Interviewer: The target is an exonuclease domain-containing protein from Bifidobacterium, possibly just one domain of it: MAARRSGDPRRLDPLSGRFTDYIVIDTETTGLSVRKGARLIEIGAVKIHNDELVDEFDQLINPFEHVPSRITGLTGIDDGMLLGKPDVREAMDEFARWCSDTAVVMAHNASFDMSFLDNAVQLAYSERDARFAHHFVDTLDLSRRLHPEKRSHKVSTLIVDYHIADMEEHRALSDARQEWMLYRAMRDEAELLGML

The starting binder is a nanobody, numbered sequentially along its chain: QVQLQESGGGLVQPGGSLRLSCAASGRTFGIDSMSWFRQAPGKEREFVATAIWSDGSTFYADSVQGRFTVSRDNAKNTVYLQMNSLKPEDTAVYYCAIIELLDLLVAKIYWGQGTQVTVSS

Modelled complex:
């Protein structure tokens, strides 16, 4: 409790090594804050082994709550799409099996995704102190370290800047693929600059 | 319930060495990883080093790379931070944090109370 403000022990420095084995995760949610009652509704992920994409995961999750119309407008995910989908326990069990022994995850603004994944495991296993077990690298941190002069480090800006795509699709698997391409581009740039 | 106790801090002259220990007691199901953080007076707590058990990876802050080494003794449920070539800038309270796996994706994070390291002539 005393060390909460000073950092997350799961966090890894994106410049501490050239990662070649990891999972890139993106999540869709019913809002921006777990504390305000938002819940996870989609996990998208790609698994990278020896610097190659080897598997993909995409799961819609029934939160047993109404999805706000703003979220539906952004993501295309509505209550009807979530009806009949796994609950958070079933989804997290399946995600655990899919992750298997890959220990490192990556996300852009990873604290956001980690907070929802933490909430998901807490709900799934009825354990208030539970945390999502993986170590994480934040690609937002990498972007800020490479280019502190940029005004925006949002995925929507970076995918254009690195010539990956014109826009985000706001669906978890598609966005996870874009974030993977971003990590590779930024990692390679960091290497060329002698920062790795 | 896991309890962490750091030890090994103290006063040392610049260029000296110390070895910090973090002993885990109570019910332990399996340590996934251990991290060391430090906090100097008036500064935010900062990352120092991490050891990940599953793949043997270690990570260090730039400021300690090459001088500090993390290690473990599984038989004693104890992790160590070997600190060599100490500098006045290393003066801080050092905290260990342990991630314990309870299931495939479920972990708990535990923090120690801290141990003071002072590097001064």

Where do they meet?

Designer: The nanobody's CDR3 loop lies along target residues R131 to A133 and reaches the helices bearing A96 and Y125. Its framework and CDR2 meet a target loop around P9 and L12, with H135 nearby. Every structure and effect here comes from prediction, with no binding measurements behind it.

Interviewer: The first step is L to G at position 105, in CDR3. What does that leucine do?

Designer: It rests against target F95, A96 and F132, and forms a backbone hydrogen bond with A133. With glycine, the modelled interface improves, and the mutation is kept. The side-chain contacts go but the hydrogen bond stays, and binder L104 gains contact with target R97. Glycine's flexibility may let the loop settle more comfortably.

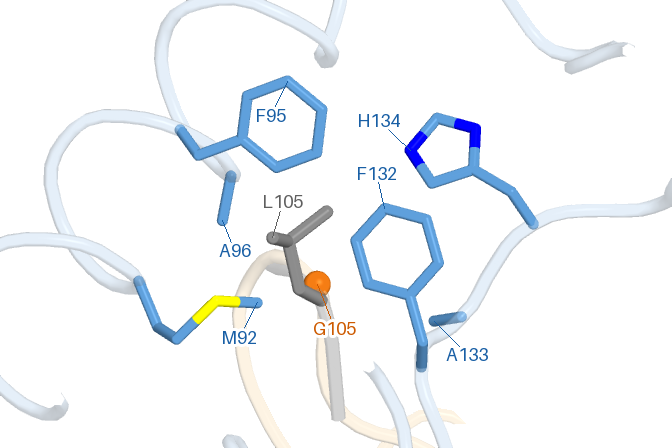
L to G at position 105 near target F95, A96, F132 and A133, with the old side chain gray, the new one orange and target residues blue. In every panel, a dashed line is a polar contact in that particular model; a bond that most other predictions lack is treated as absent in the text.

Interviewer: What about E to R at position 100?

Designer: This CDR3 glutamate has no consistent contact with the target. Predicted affinity is essentially unchanged, so glutamate stays. Arginine finds no partner either, which probably explains why reversing the charge matters so little.

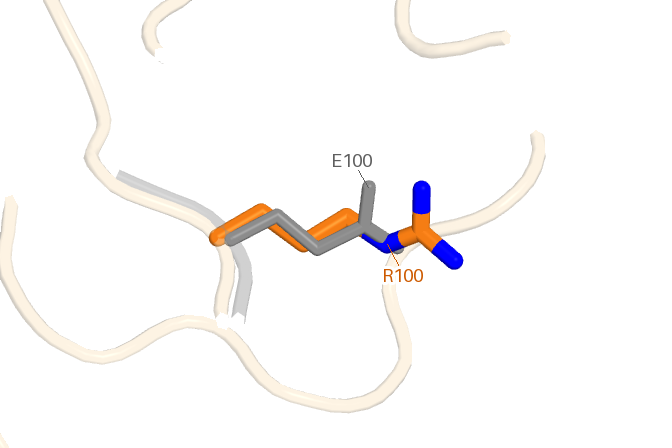
E to R at position 100, with no target residue close enough to draw.

Interviewer: And I to L at position 109?

Designer: The isoleucine, also in CDR3, touches target P9 and R131. Leucine scores above it and is carried forward. It keeps those contacts and reaches target R10, while binder T50 picks up target L12. Moving the side chain's branch point may ease the fit, though other contacts are lost, so the cause is uncertain.

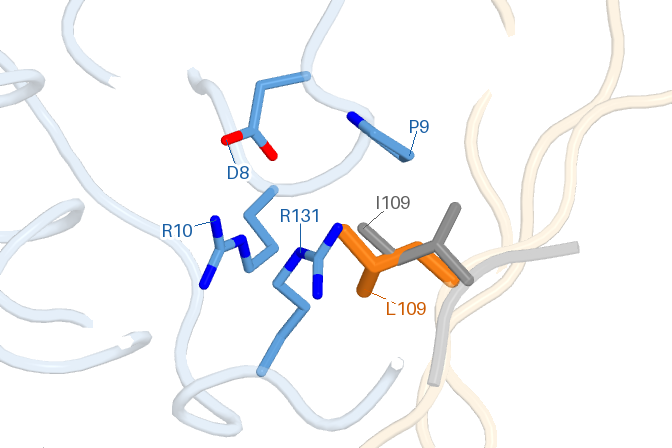
I to L at position 109, beside target D8, P9, R10 and R131.

Interviewer: Next come D to F at position 32 and L to E at position 109, together.

Designer: Binder D32, in CDR1, has no steady partner by now, while L109 lies against target P9, R10 and R131. The pair is predicted to stabilize the complex, giving a new best design so far. E109 still touches P9 and forms a salt bridge with R131, despite the like charge of target D8 nearby. F32 makes no lasting contact, but binder I52 gains target L12 and binder W53 gains target D101. The salt bridge is a plausible contributor, but neither mutation can be credited alone.

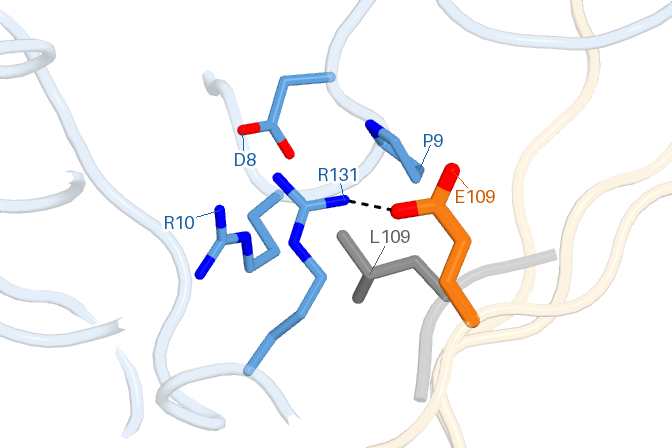
L to E at position 109, with target D8, P9, R10 and R131.

Interviewer: How does V to F at position 106 fare?

Designer: This CDR3 valine sits against target V121 and Y125. Phenylalanine scores about level with it and is not adopted. The ring keeps Y125 and trades V121 for target E127 and A130, apparently an even exchange.

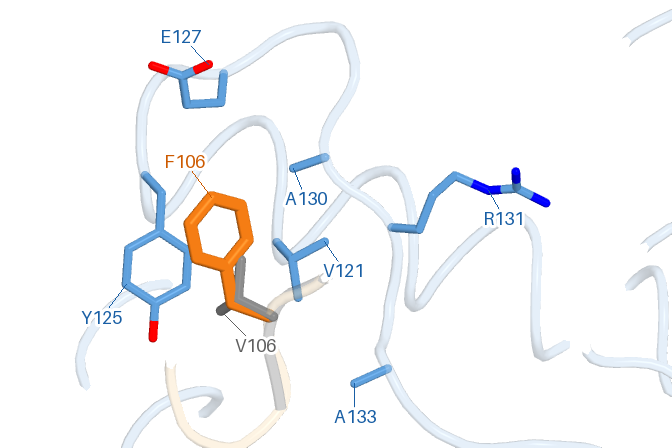
V to F at position 106, near target V121, Y125, E127 and A130.

Interviewer: In CDR2, what happens with I to S at position 52?

Designer: Isoleucine contacts target L12 and H135. The modelled interface deteriorates sharply with serine, so isoleucine remains. Serine loses L12 and only grazes H135, suggesting that a small polar group cannot fill this greasy space.

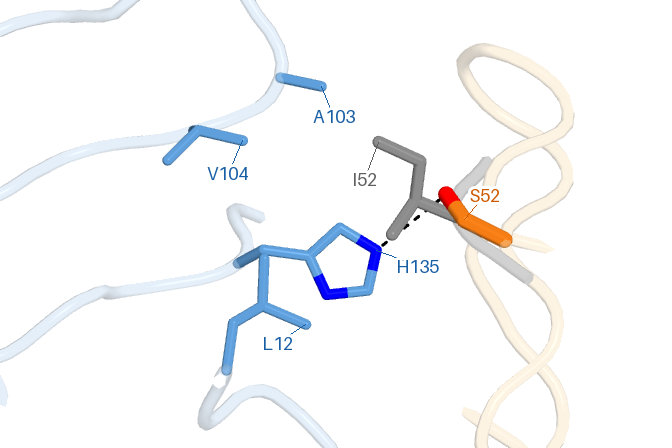
I to S at position 52, with target L12, A103, V104 and H135.

Interviewer: And V to W at position 106?

Designer: Again the starting point is valine against target V121 and Y125. The computed effect is neutral, and valine is retained. Tryptophan keeps both contacts and adds target E127 and A130. There seems to be room here, but touching more of the target brings no evident gain.

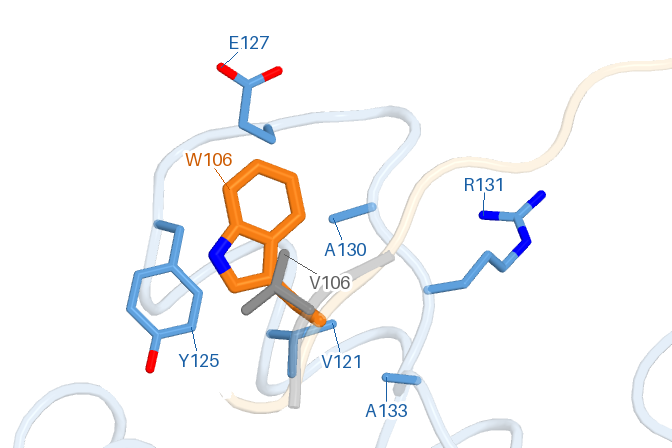
V to W at position 106, beside target V121, Y125, E127 and A130.

Interviewer: Next door is A to Y at position 107.

Designer: The alanine touches target A133, and its backbone hydrogen-bonds to that of R131. Tyrosine is computed to be highly unfavorable and is dropped. Yet it preserves those interactions, adds a hydrogen bond to target R10, and lies against R10, R131 and F132. The contacts don't explain the loss, though fitting a ring so close to the paired backbones may cause strain.

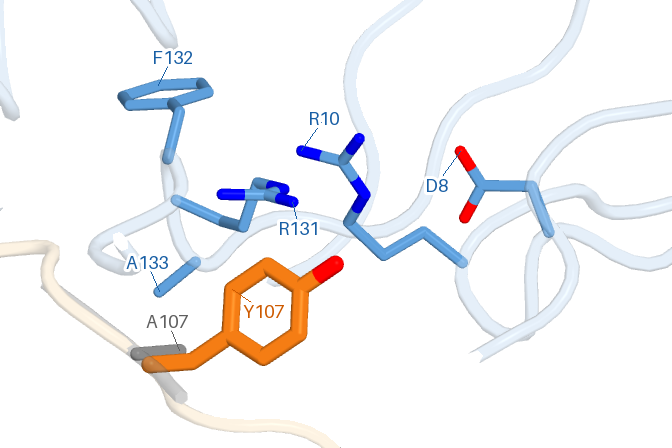
A to Y at position 107, among target R10, R131, F132 and A133.

Interviewer: What does I to A at position 99 do?

Designer: This CDR3 isoleucine leans on target P9 and R10. Predicted affinity decreases steeply, and the mutation is set aside. Alanine reaches neither residue. Binder I52 also loses target L12, and binder W53 loses target D101 and A103, so the isoleucine may brace the surrounding interface too.

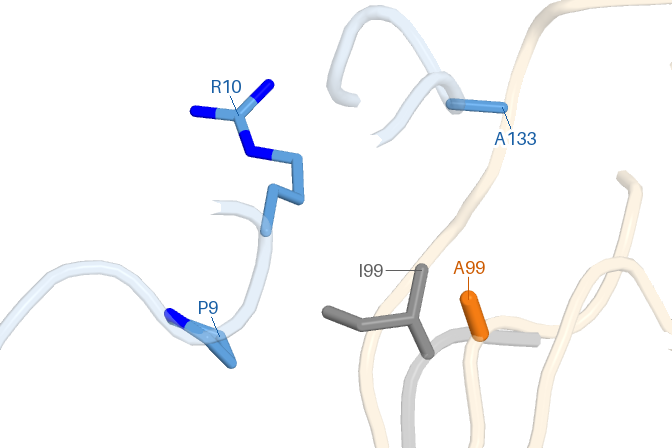
I to A at position 99, near target P9, R10 and A133.

Interviewer: Suppose the mutation is I to T at position 52.

Designer: It replaces the isoleucine bridging target L12 and H135. Threonine scores below the best design so far, though by less than serine does, and is not kept. It holds H135 but loses L12, which binder T50 now touches. Its extra methyl group relative to serine probably recovers part of the packing.

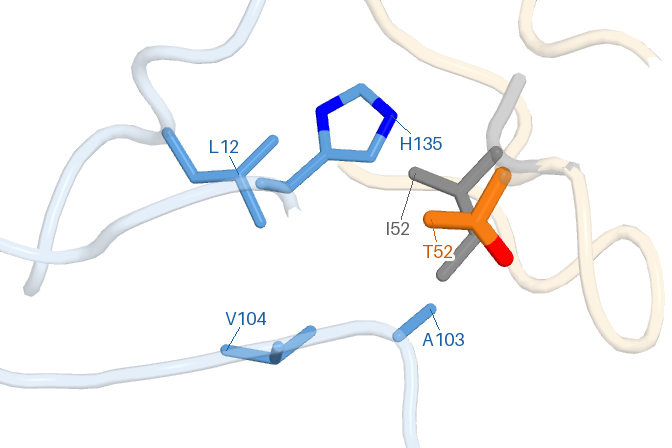
I to T at position 52, beside target L12, A103, V104 and H135.

Interviewer: What about A to R at position 107?

Designer: That is the alanine next to target A133, backbone-bonded to R131. Arginine is predicted to destabilize the complex severely, so alanine stays. No reliable binding arrangement emerges, leaving no new contacts to interpret. Bulk could be the trouble, perhaps compounded by positive charge near target R10 and R131.

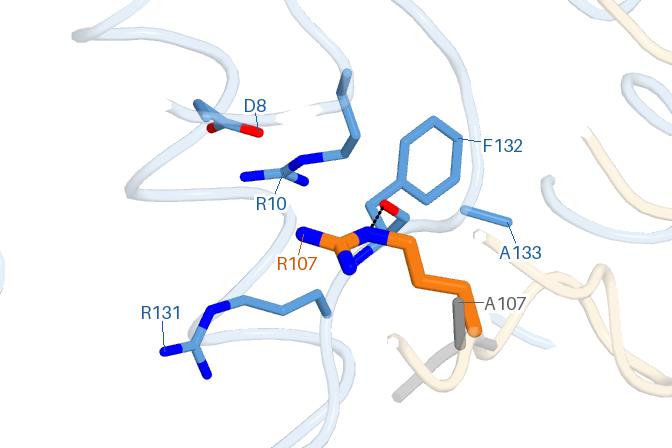
A to R at position 107, with target R10, R131, F132 and A133.

Interviewer: And T to R at position 50?

Designer: This CDR2 threonine only brushes target P9, L12 and H135. Arginine scores far below it and is discarded. It hydrogen-bonds to the target backbone at P9 and R11 and touches L12 and H135, but binder I52 loses L12 and binder W53 loses target D101 and A103. The long side chain seems to make its contacts at its neighbours' expense.

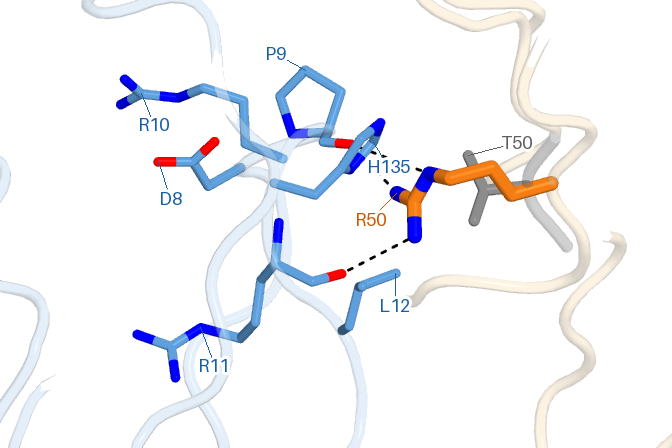
T to R at position 50, near target P9, R11, L12 and H135.

Interviewer: How about W to H at position 53?

Designer: The CDR2 tryptophan covers target D101, A103 and H134, and hydrogen-bonds to the backbone of A133. With histidine there is a large decrease in predicted affinity, so tryptophan is retained. Histidine holds no steady contact, and binder I52 loses target L12. Although it can also donate a hydrogen bond, its smaller ring probably cannot span this patch.

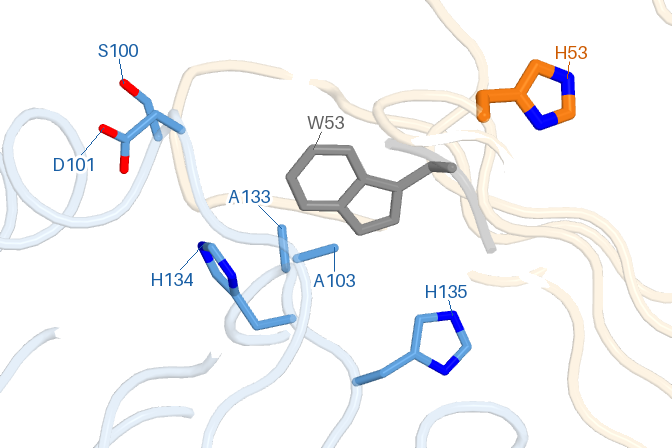
W to H at position 53, with target D101, A103, A133 and H134.

Interviewer: Now take I to V at position 52 with V to A at position 106.

Designer: Binder I52 touches target L12 and H135, and V106 touches target V121 and Y125. Together the mutations are computed to be strongly unfavorable, and neither is kept. V52 contacts target A103 in place of its former partners, A106 retains only Y125, and binder W53 loses its hydrogen bond. Shortening position 52 fits the earlier losses there, but the blame cannot be divided.

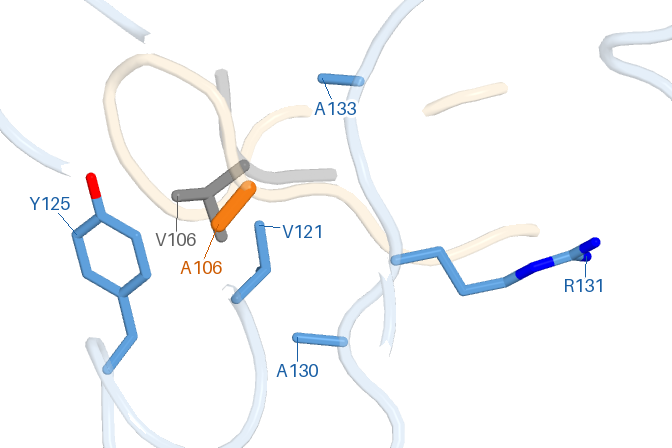
V to A at position 106, near target V121 and Y125.

Interviewer: What of W to E at position 53 with V to I at position 106?

Designer: The tryptophan spans target D101, A103 and H134 and bonds to A133, while the valine meets target V121 and Y125. The modelled interface deteriorates greatly, so both originals stay. I106 keeps valine's contacts, but E53 has no stable partner, and binder E109 loses its salt bridge. Given the histidine result, losing tryptophan is the likelier cause, though this step doesn't isolate it.

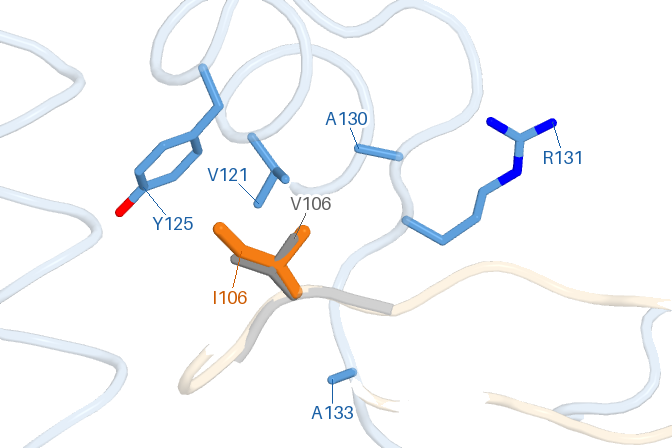
V to I at position 106, beside target V121 and Y125.

Interviewer: And T to E at position 50 with K to R at position 108?

Designer: Binder T50 lightly touches target P9, L12 and H135, and K108 in CDR3 lies against target D129. The pair scores well below the best design so far, by a large margin, and is dropped. The binder cannot be placed with confidence. A longer, charged residue may again disturb position 50, but the arginine could contribute too.

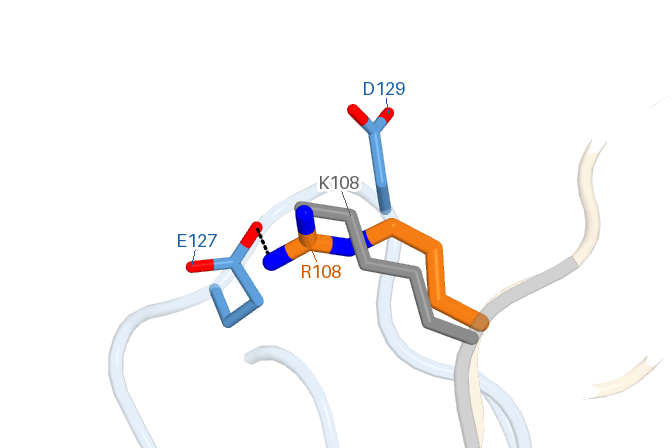
K to R at position 108, with target E127 and D129.

Interviewer: What happens with A to L at position 107?

Designer: Alanine supplies the contact with target A133 and the backbone bond to R131. Leucine is predicted to destabilize the complex heavily and is not adopted. There is no dependable pose to inspect. Since aromatic, charged and aliphatic replacements all fare badly here, size is the likeliest shared problem.

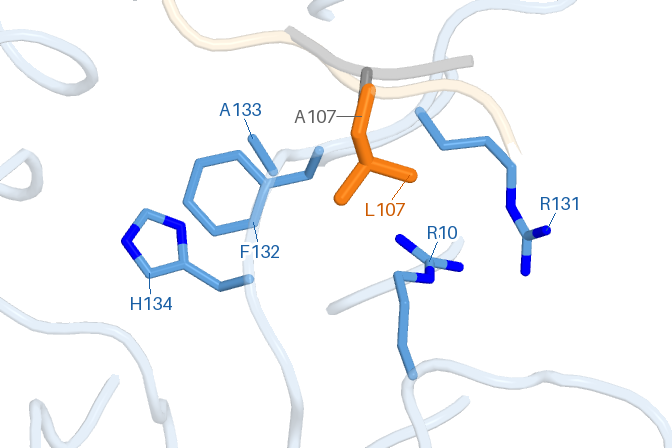
A to L at position 107, among target R10, R131, F132 and A133.

Interviewer: Which design comes out best overall?

Designer: The one from the fourth step, with D to F at position 32, L to G at position 105 and, by way of leucine, I to E at position 109. It scores far above the start, and its interface is predicted with confidence: QVQLQESGGGLVQPGGSLRLSCAASGRTFGIFSMSWFRQAPGKEREFVATAIWSDGSTFYADSVQGRFTVSRDNAKNTVYLQMNSLKPEDTAVYYCAIIELLDLGVAKEYWGQGTQVTVSS

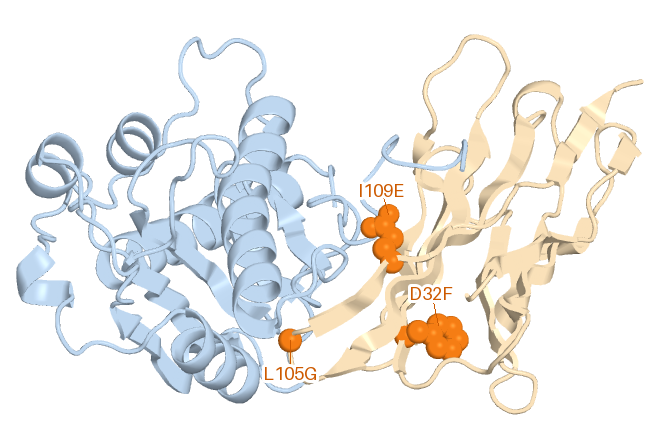
The whole final complex, with the target pale blue, the binder pale orange and side chains that differ from the start as orange spheres.

Interviewer: So what does this target want from a binder?

Designer: The predictions favor a CDR3 whose backbone pairs with target R131 and A133, with glycine at binder position 105 and a small alanine at 107. They favor hydrophobic bulk in particular places: binder I99 against target P9 and R10, I52 between target L12 and H135, and W53 over target D101, A103 and H134. Glutamate at 109 suits target R131, though its benefit is seen only alongside binder F32.

Position 106 accepts larger aromatic residues without gain, and position 100 tolerates a charge reversal. The predictions argue against shrinking positions 52, 53 or 99, enlarging 107, or placing a long charged side chain at 50, even when the replacement makes new contacts.